# Designing a minibinder against a PadR family regulator

A tyrosine on one of the target's helices lies at the heart of this site, flanked by charged side chains, with a tryptophan-bearing strand and a glycine-containing loop nearby. The target is the transcription regulator PadR N-terminal domain-containing protein from the Terrabacteria group, and the binder is a helical protein of 93 residues.

Target sequence: MEYCVLATIGDGEMYGLDIANGLQRRGLLTSEGTLYPLLARLRRNGLVKTSWRESSQGAPRRYYTLTESGQQSLAAFAEVWETFSASVTDTLNSTTGGTP

Starting binder: SFLSLAARYDDGERREIRRRVDAKAAGKPEEVREYMRDLKFSLLEVLEDAKNGELSDEQTQRKFDSLTNGPVSDDPAAKEARRLFVEVLRELQ

Predicted structure:
């Protein structure tokens, strides 16, 4: 779940509710209540940094960006996932005999 | 006060705040519910920072003031959402 949040932020800067919406659109988040403590943990662990921005037309908003450590963590995960998912696919193809 | 809410903020209080905001929004038009969701998200983020010492008491109070009395869009749904949100915050005190 942490890596899904980091990937949703990516190279950009995202308002916290937009992170929640992005995860929900992808079916990765069923309750935004689980996101609040996760975002706090990512901040405490130094994987994201934040700033508050005032709005003339709404609530103040917290924006998230990846730190260098967050970028490195995401990149390391993406590399492992690429290899792992390929291996899982190969295994599934071997056990099912290929196409359905 | 809002500062005392921040001082006691934990997982239980987060769930209660979410429940009360969601209950107040129940049955309202979708646009009103969406604005209330935005206010809720911002409130919970302020409380998290205040609990972790990342906002001073003065900064925390200013953000609460912005959430309750700050500018809102001209959209009638945004104004209604703010009104309902303020009612919830009064009930929490």
């Amino acid at each position: 779940m942490e890596y899904c949040v980091l990937a949703t932020i990516g190279d950009g800067e995202m308002y916290g509710l937009d992170i929640a919406n992005g995860l929900q659109r992808r079916g990765l988040l069923t309750s935004e209540g689980t996101l609040y403590p996760l975002l706090a943990r990512l901040r405490r662990n130094g994987l994201v940094k934040t700033s508050w921005r005032e709005s003339s037309q709404g609530a103040p908003r917290r924006y998230y960006t990846l730190t260098e450590s967050g970028q490195q963590s995401l990149a390391a995960f993406a590399e492992v996932w690429e290899t792992f998912s390929a291996s899982v696919t190969d295994t599934l193809n071997s056990t099912t005999g290929g196409t359905p | 006060s809002f500062l005392s809410l921040a001082a006691r903020y934990d997982d239980g209080e987060r769930r209660e705040i979410r429940r009360r905001v969601d209950a107040k929004a129940a049955g309202k038009p979708e646009e009103v519910r969406e604005y209330m969701r935005d206010l809720k998200f911002s409130l919970l983020e302020v409380l998290e920072d205040a609990k972790n010492g990342e906002l001073s008491d003065e900064q925390t109070q200013r953000k609460f003031d912005s959430l309750t009395n700050g500018p809102v869009s001209d959209d009638p749904a945004a104004k209604e959402a703010r009104r309902l949100f303020v009612e919830v915050l009064r009930e929490l005190q």

All structures and outcomes here come from computation, and none has been measured. Substitutions are always in the binder, and each mutant is built on and compared with the incumbent, the best design so far.

## The central helix and its flanks

What do R18L, D49L and K63F do together? Originally R18 rests on target G33, D49 forms salt bridges with target R43 and R62, and K63 lies against target W52. The mutant is predicted to bind worse. The new residues touch target Y36, R62 and W52, respectively, but binder S66 and L67 lose their contacts. Perhaps the bulky F63 displaces their helix.

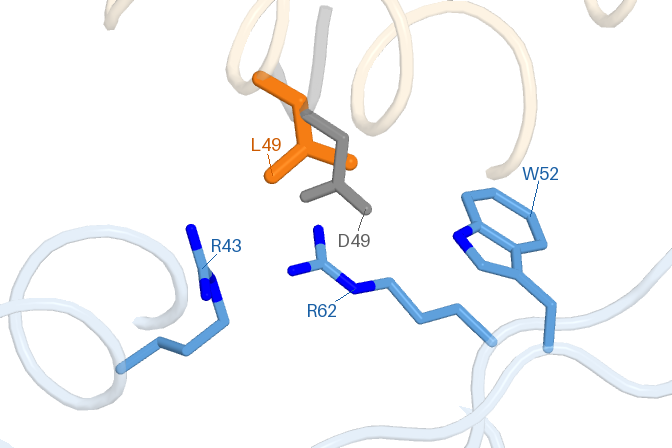
D49L beside target R43, W52 and R62, with the old side chain gray, the new one orange and target residues blue. The close-ups each come from a single predicted structure, whose polar contacts are dashed; the description keeps to bonds found in a majority of the models.

How does the binder respond to F41L with L44F? F41 nestles among target G16, L17, L35 and Y36, and L44 also leans on Y36. Predicted binding is far weaker, with no reliable placement on the target. Moving the ring one helical turn may spoil the fit around that tyrosine.

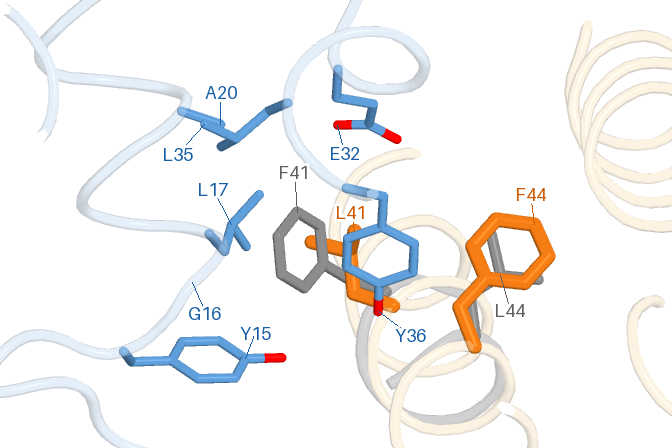
F41L and L44F near target L17, L35 and Y36.

What about L39F and K40R? L39 touches target A59, while K40 pairs with target E32. This mutant is a better predicted binder and becomes the incumbent. R40 keeps the salt bridge, and F39 reaches target G58 as well as A59. A flat ring may suit a loop whose small residues leave the backbone exposed, though either substitution could be responsible.

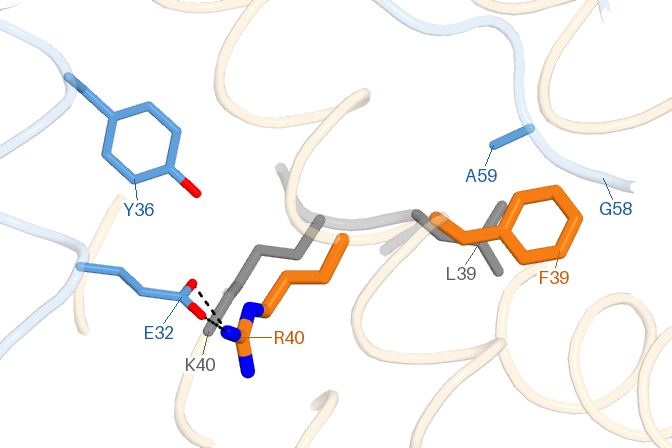
L39F and K40R with target E32, G58 and A59.

## Around target L17 and E32

How do methionines fare in R37M and D38M? R37 lies on target L17, hydrogen-bonds to N21 and Q24, and pairs with E32. D38 bonds to target Y15 and R61. Predicted binding is weaker. M37 only grazes target L17 and M38 settles against it, which probably cannot make up for the lost polar network.

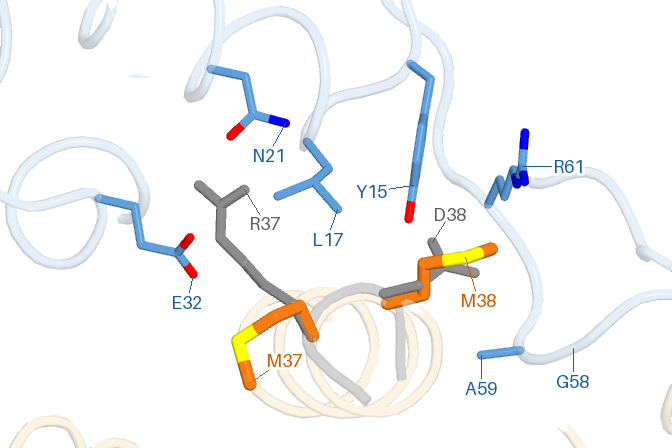
R37M and D38M near target Y15, L17, E32 and R61.

What follows from R37L, E48Q and E54A? R37 holds that same network, E48 rests on target Y36, and binder E54 pairs with target R43. The result is a far poorer predicted binder, without a dependable bound structure. Two salt-bridging groups go at once, a plausible cause.

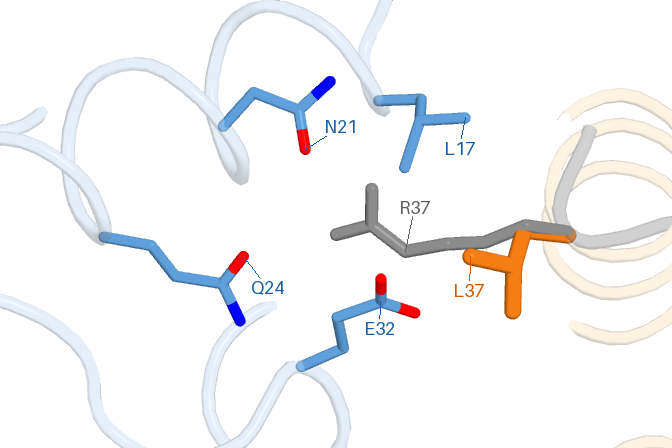
R37L laid onto the earlier design's pose, with target L17, N21, Q24 and E32.

What is the effect of F41Y with S66E? In the incumbent, F41 contacts target G16, L17, E32 and Y36, and S66 hydrogen-bonds to target E54. The pair is predicted to bind far worse. Y41 gains a hydrogen bond to target E32 but leaves G16, while E66 puts a negative charge beside target E54. Repulsion may compound an altered ring fit.

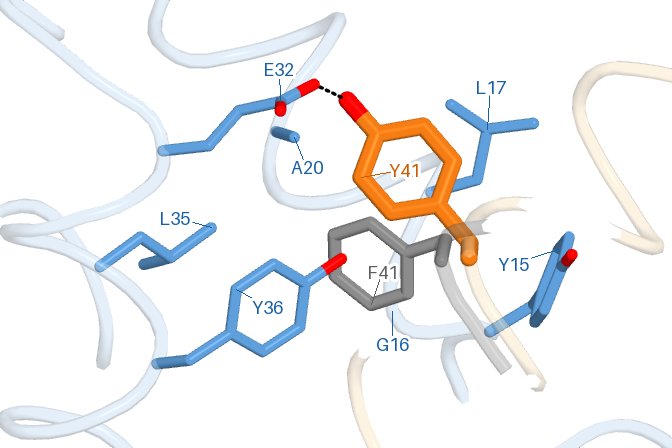
F41Y among target G16, L17, E32 and Y36.

## Along the face bearing target Y36

How does F41K with S42G compare? Next to the F41 ring, S42 hydrogen-bonds to the backbone of target P60. Predicted binding is much weaker, and the model finds no convincing arrangement. Lysine brings charge into a largely nonpolar spot, while glycine removes a hydroxyl and may loosen the helix.

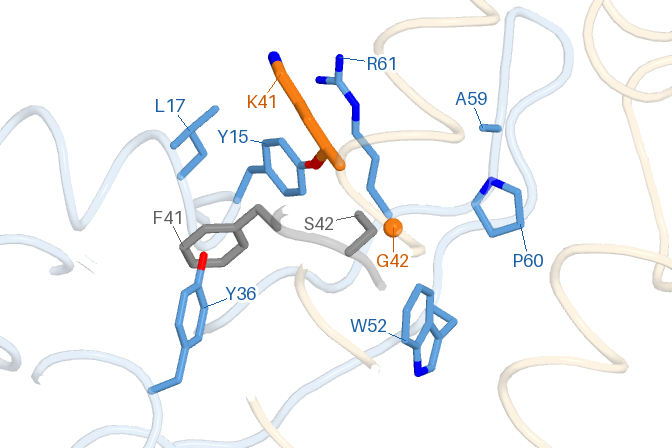
F41K and S42G with target L17, Y36 and P60.

What happens with R37Q, L44D and D49E? These positions supply the network around target E32, a contact with Y36, and salt bridges to R43 and R62. The mutant is a much poorer predicted binder whose position is uncertain. Losing an arginine and adding a carboxylate near the acidic target E32 could both hurt.

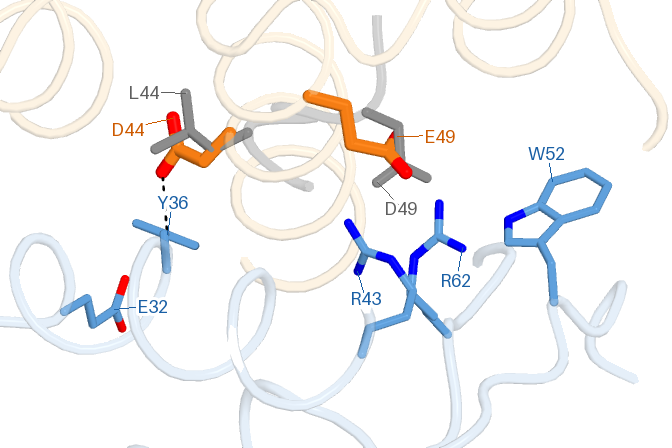
L44D and D49E with target E32, Y36, R43 and R62.

What do R37M, D38E and V46L bring? R37 and D38 make the polar bonds described above, and V46 sits against target W52. This combination is predicted to bind worse. E38 retains the salt bridge to target R61, but M37 merely brushes L17 and L46 has no lasting contact. Both weaker methionine mutants lack R37, suggesting that its bonds matter.

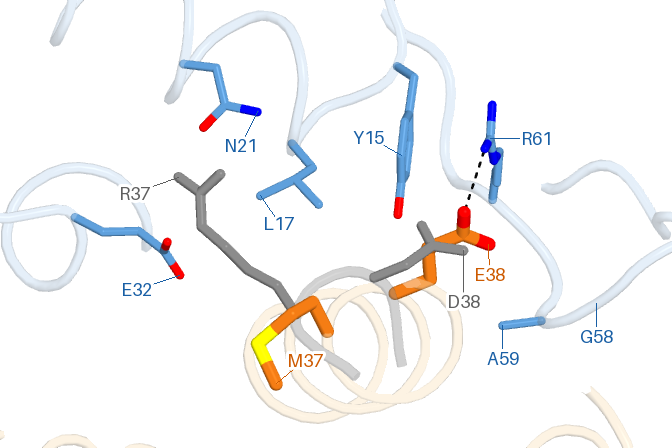
R37M and D38E near target Y15, L17, E32 and R61.

Where do F41Q and L44I lead? Both original side chains press on target Y36. Predicted binding is far weaker, and no trustworthy complex emerges. Glutamine likely replaces the nonpolar ring poorly, and isoleucine branches closer to the backbone than leucine does.

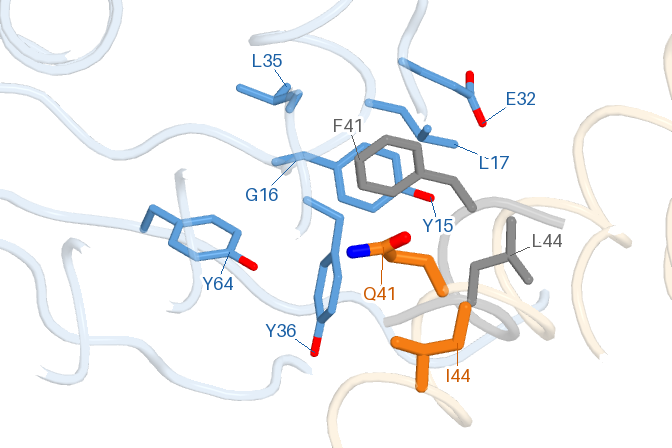
F41Q and L44I around target L17, L35 and Y36.

And two leucines, F41L and V46L? F41 spans target L17 and Y36, while V46 meets target W52. The mutant is predicted to bind far worse and cannot be placed with confidence. V46L appeared in a milder setback, so the missing ring is the stronger suspect.

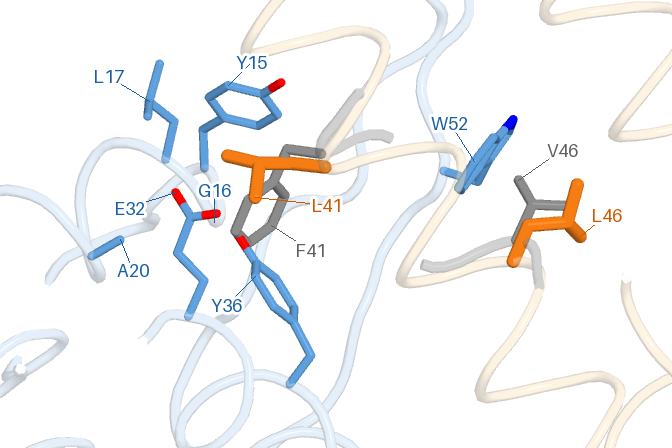
F41L and V46L with target L17, Y36 and W52.

## The target's strands and loop

What comes of F39Y, D49Q and P71Y? F39 covers target G58 and A59, D49 pairs with target R43 and R62, and P71 skims the target loop at S55, S56 and G58. This is a far poorer predicted binder. With no reliable bound structure, contacts cannot explain why.

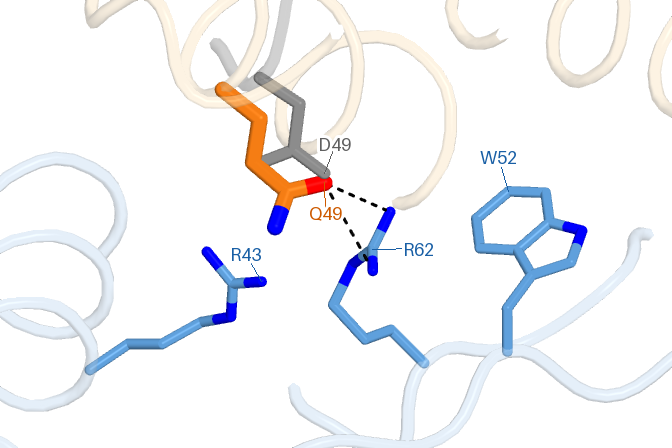
D49Q beside target R43, W52 and R62.

How do E45Q and S73L affect the interface? E45 lies among target Y36, W52, R62 and Y64, pairing with R62 and hydrogen-bonding to Y64. S73 touches target Q57 and makes a backbone bond with S56. Predicted binding is much weaker, and the docking is uncertain. Neutralizing E45 near an arginine may contribute, as may enlarging a loop residue.

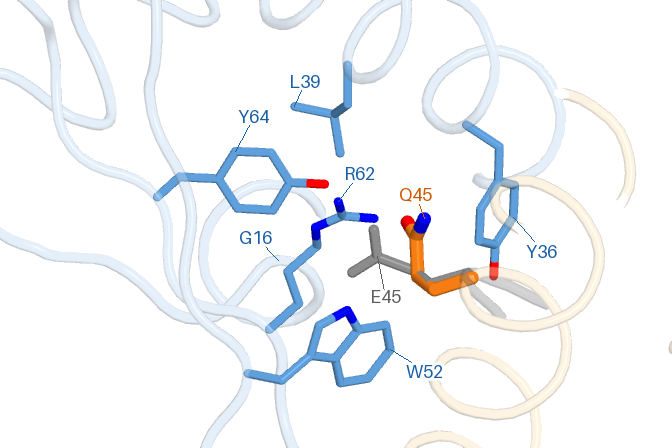
E45Q laid onto the earlier design's pose, with target Y36, W52, R62 and Y64.

What about D38S with K63L? D38 bonds to target Y15 and R61, and K63 rests on target W52. The mutant is predicted to bind better and takes over as incumbent. S38 keeps a hydrogen bond to Y15 but gives up the salt bridge. L63 touches both W52 and P60, and binder F41 now reaches target A20. Leucine plausibly suits the nonpolar tryptophan and proline rings, though its effect is not isolated.

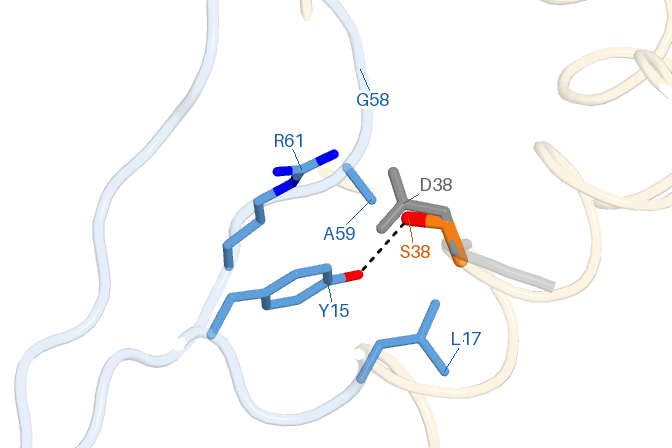
D38S near target Y15, L17 and R61.

What difference do S42T and E45Q make? S42 bonds to the backbone of target P60, and E45 contacts target Y36, W52, R62 and Y64. Predicted binding is weaker. Both replacements keep these contacts, and T42 adds target W52 and A59, but binder F39, F41 and D49 each lose one. The extra methyl may nudge the helix, or the missing charge may matter.

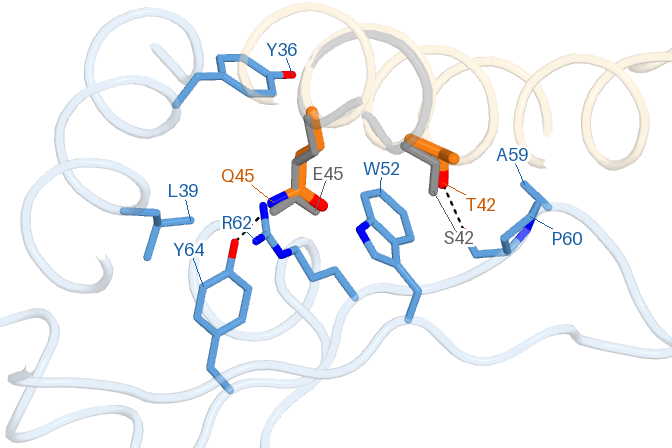
S42T and E45Q with target W52, P60, R62 and Y64.

## The two ends of the site

How does R37L combine with F41Y? R37 bonds to target N21, Q24 and E32, while F41 touches G16, L17, A20, E32, L35 and Y36. The mutant is a poorer predicted binder. L37 makes no polar bonds, and Y41 shifts toward target Y15, leaving A20, L35 and Y36. A new salt bridge from binder R18 to target E32 apparently does not compensate.

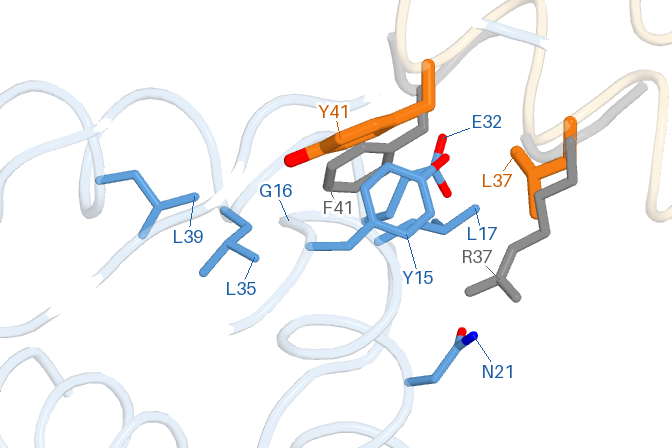
R37L and F41Y near target Y15, L17, N21 and E32.

What results from R18L, D49A and T68V? R18 now hydrogen-bonds to target S31, D49 pairs with target R43 and R62, and T68 has no lasting target contact. Predicted binding is stronger, and all three are kept. L18 and A49 only graze the target, and V68 stays clear. Binder E54 picks up target R62, perhaps standing in for D49, and binder R14 regains target P37. The contacts do not fully explain the gain.

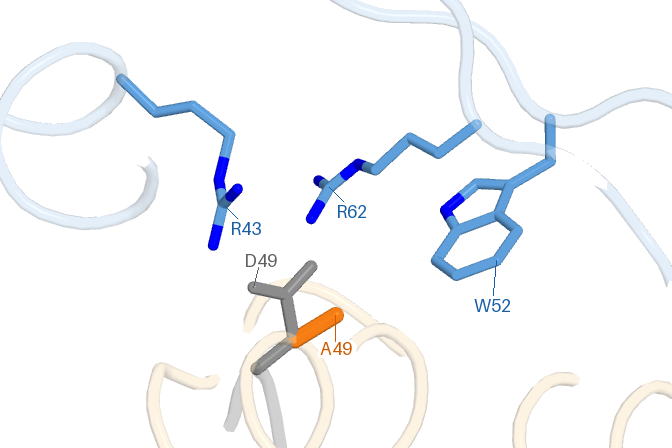
D49A beside target R43, W52 and R62.

## The whole interface

The best design carries R18L, D38S, L39F, K40R, D49A, K63L and T68V. It is predicted to bind far better than the starting binder, with a confidently modelled interface.

Final binder: SFLSLAARYDDGERREILRRVDAKAAGKPEEVREYMRSFRFSLLEVLEAAKNGELSDEQTQRLFDSLVNGPVSDDPAAKEARRLFVEVLRELQ

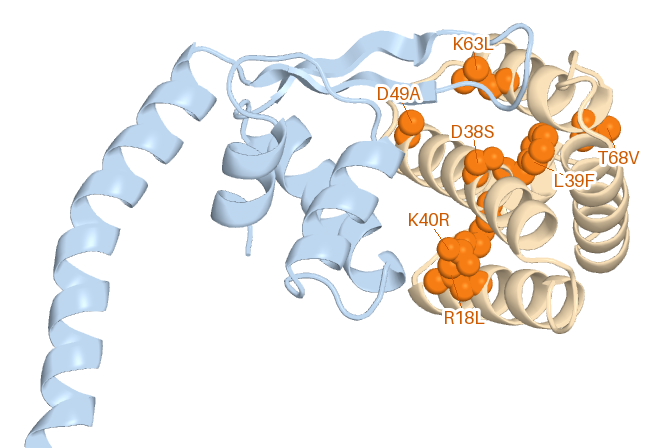
The final complex, with the target pale blue, the binder pale orange and side chains that differ from the start as orange spheres.

Because substitutions came in groups, lessons about single positions are inferences. The predictions favor phenylalanine at binder position 41, against target L17 and Y36, and arginine at 37, reaching target N21, Q24 and E32. Every mutant replacing either fares worse. They also favor keeping the binder's L44 on target Y36, S42 at the P60 backbone, E45 by Y64 and the compact V46 on W52.

Around that core, the favored binder has a phenylalanine at 39 over the target loop, leucine at 63 on target W52 and P60, a positive charge at 40 for target E32, and a glutamate at 54 for target R43 and R62. Small neutral residues serve at 38 and 49, so not every salt bridge needs saving. The predictions argue against losing the ring at 41 or adding a hydroxyl to it, neutralizing 37 or 45, and placing an acid at 66 beside target E54.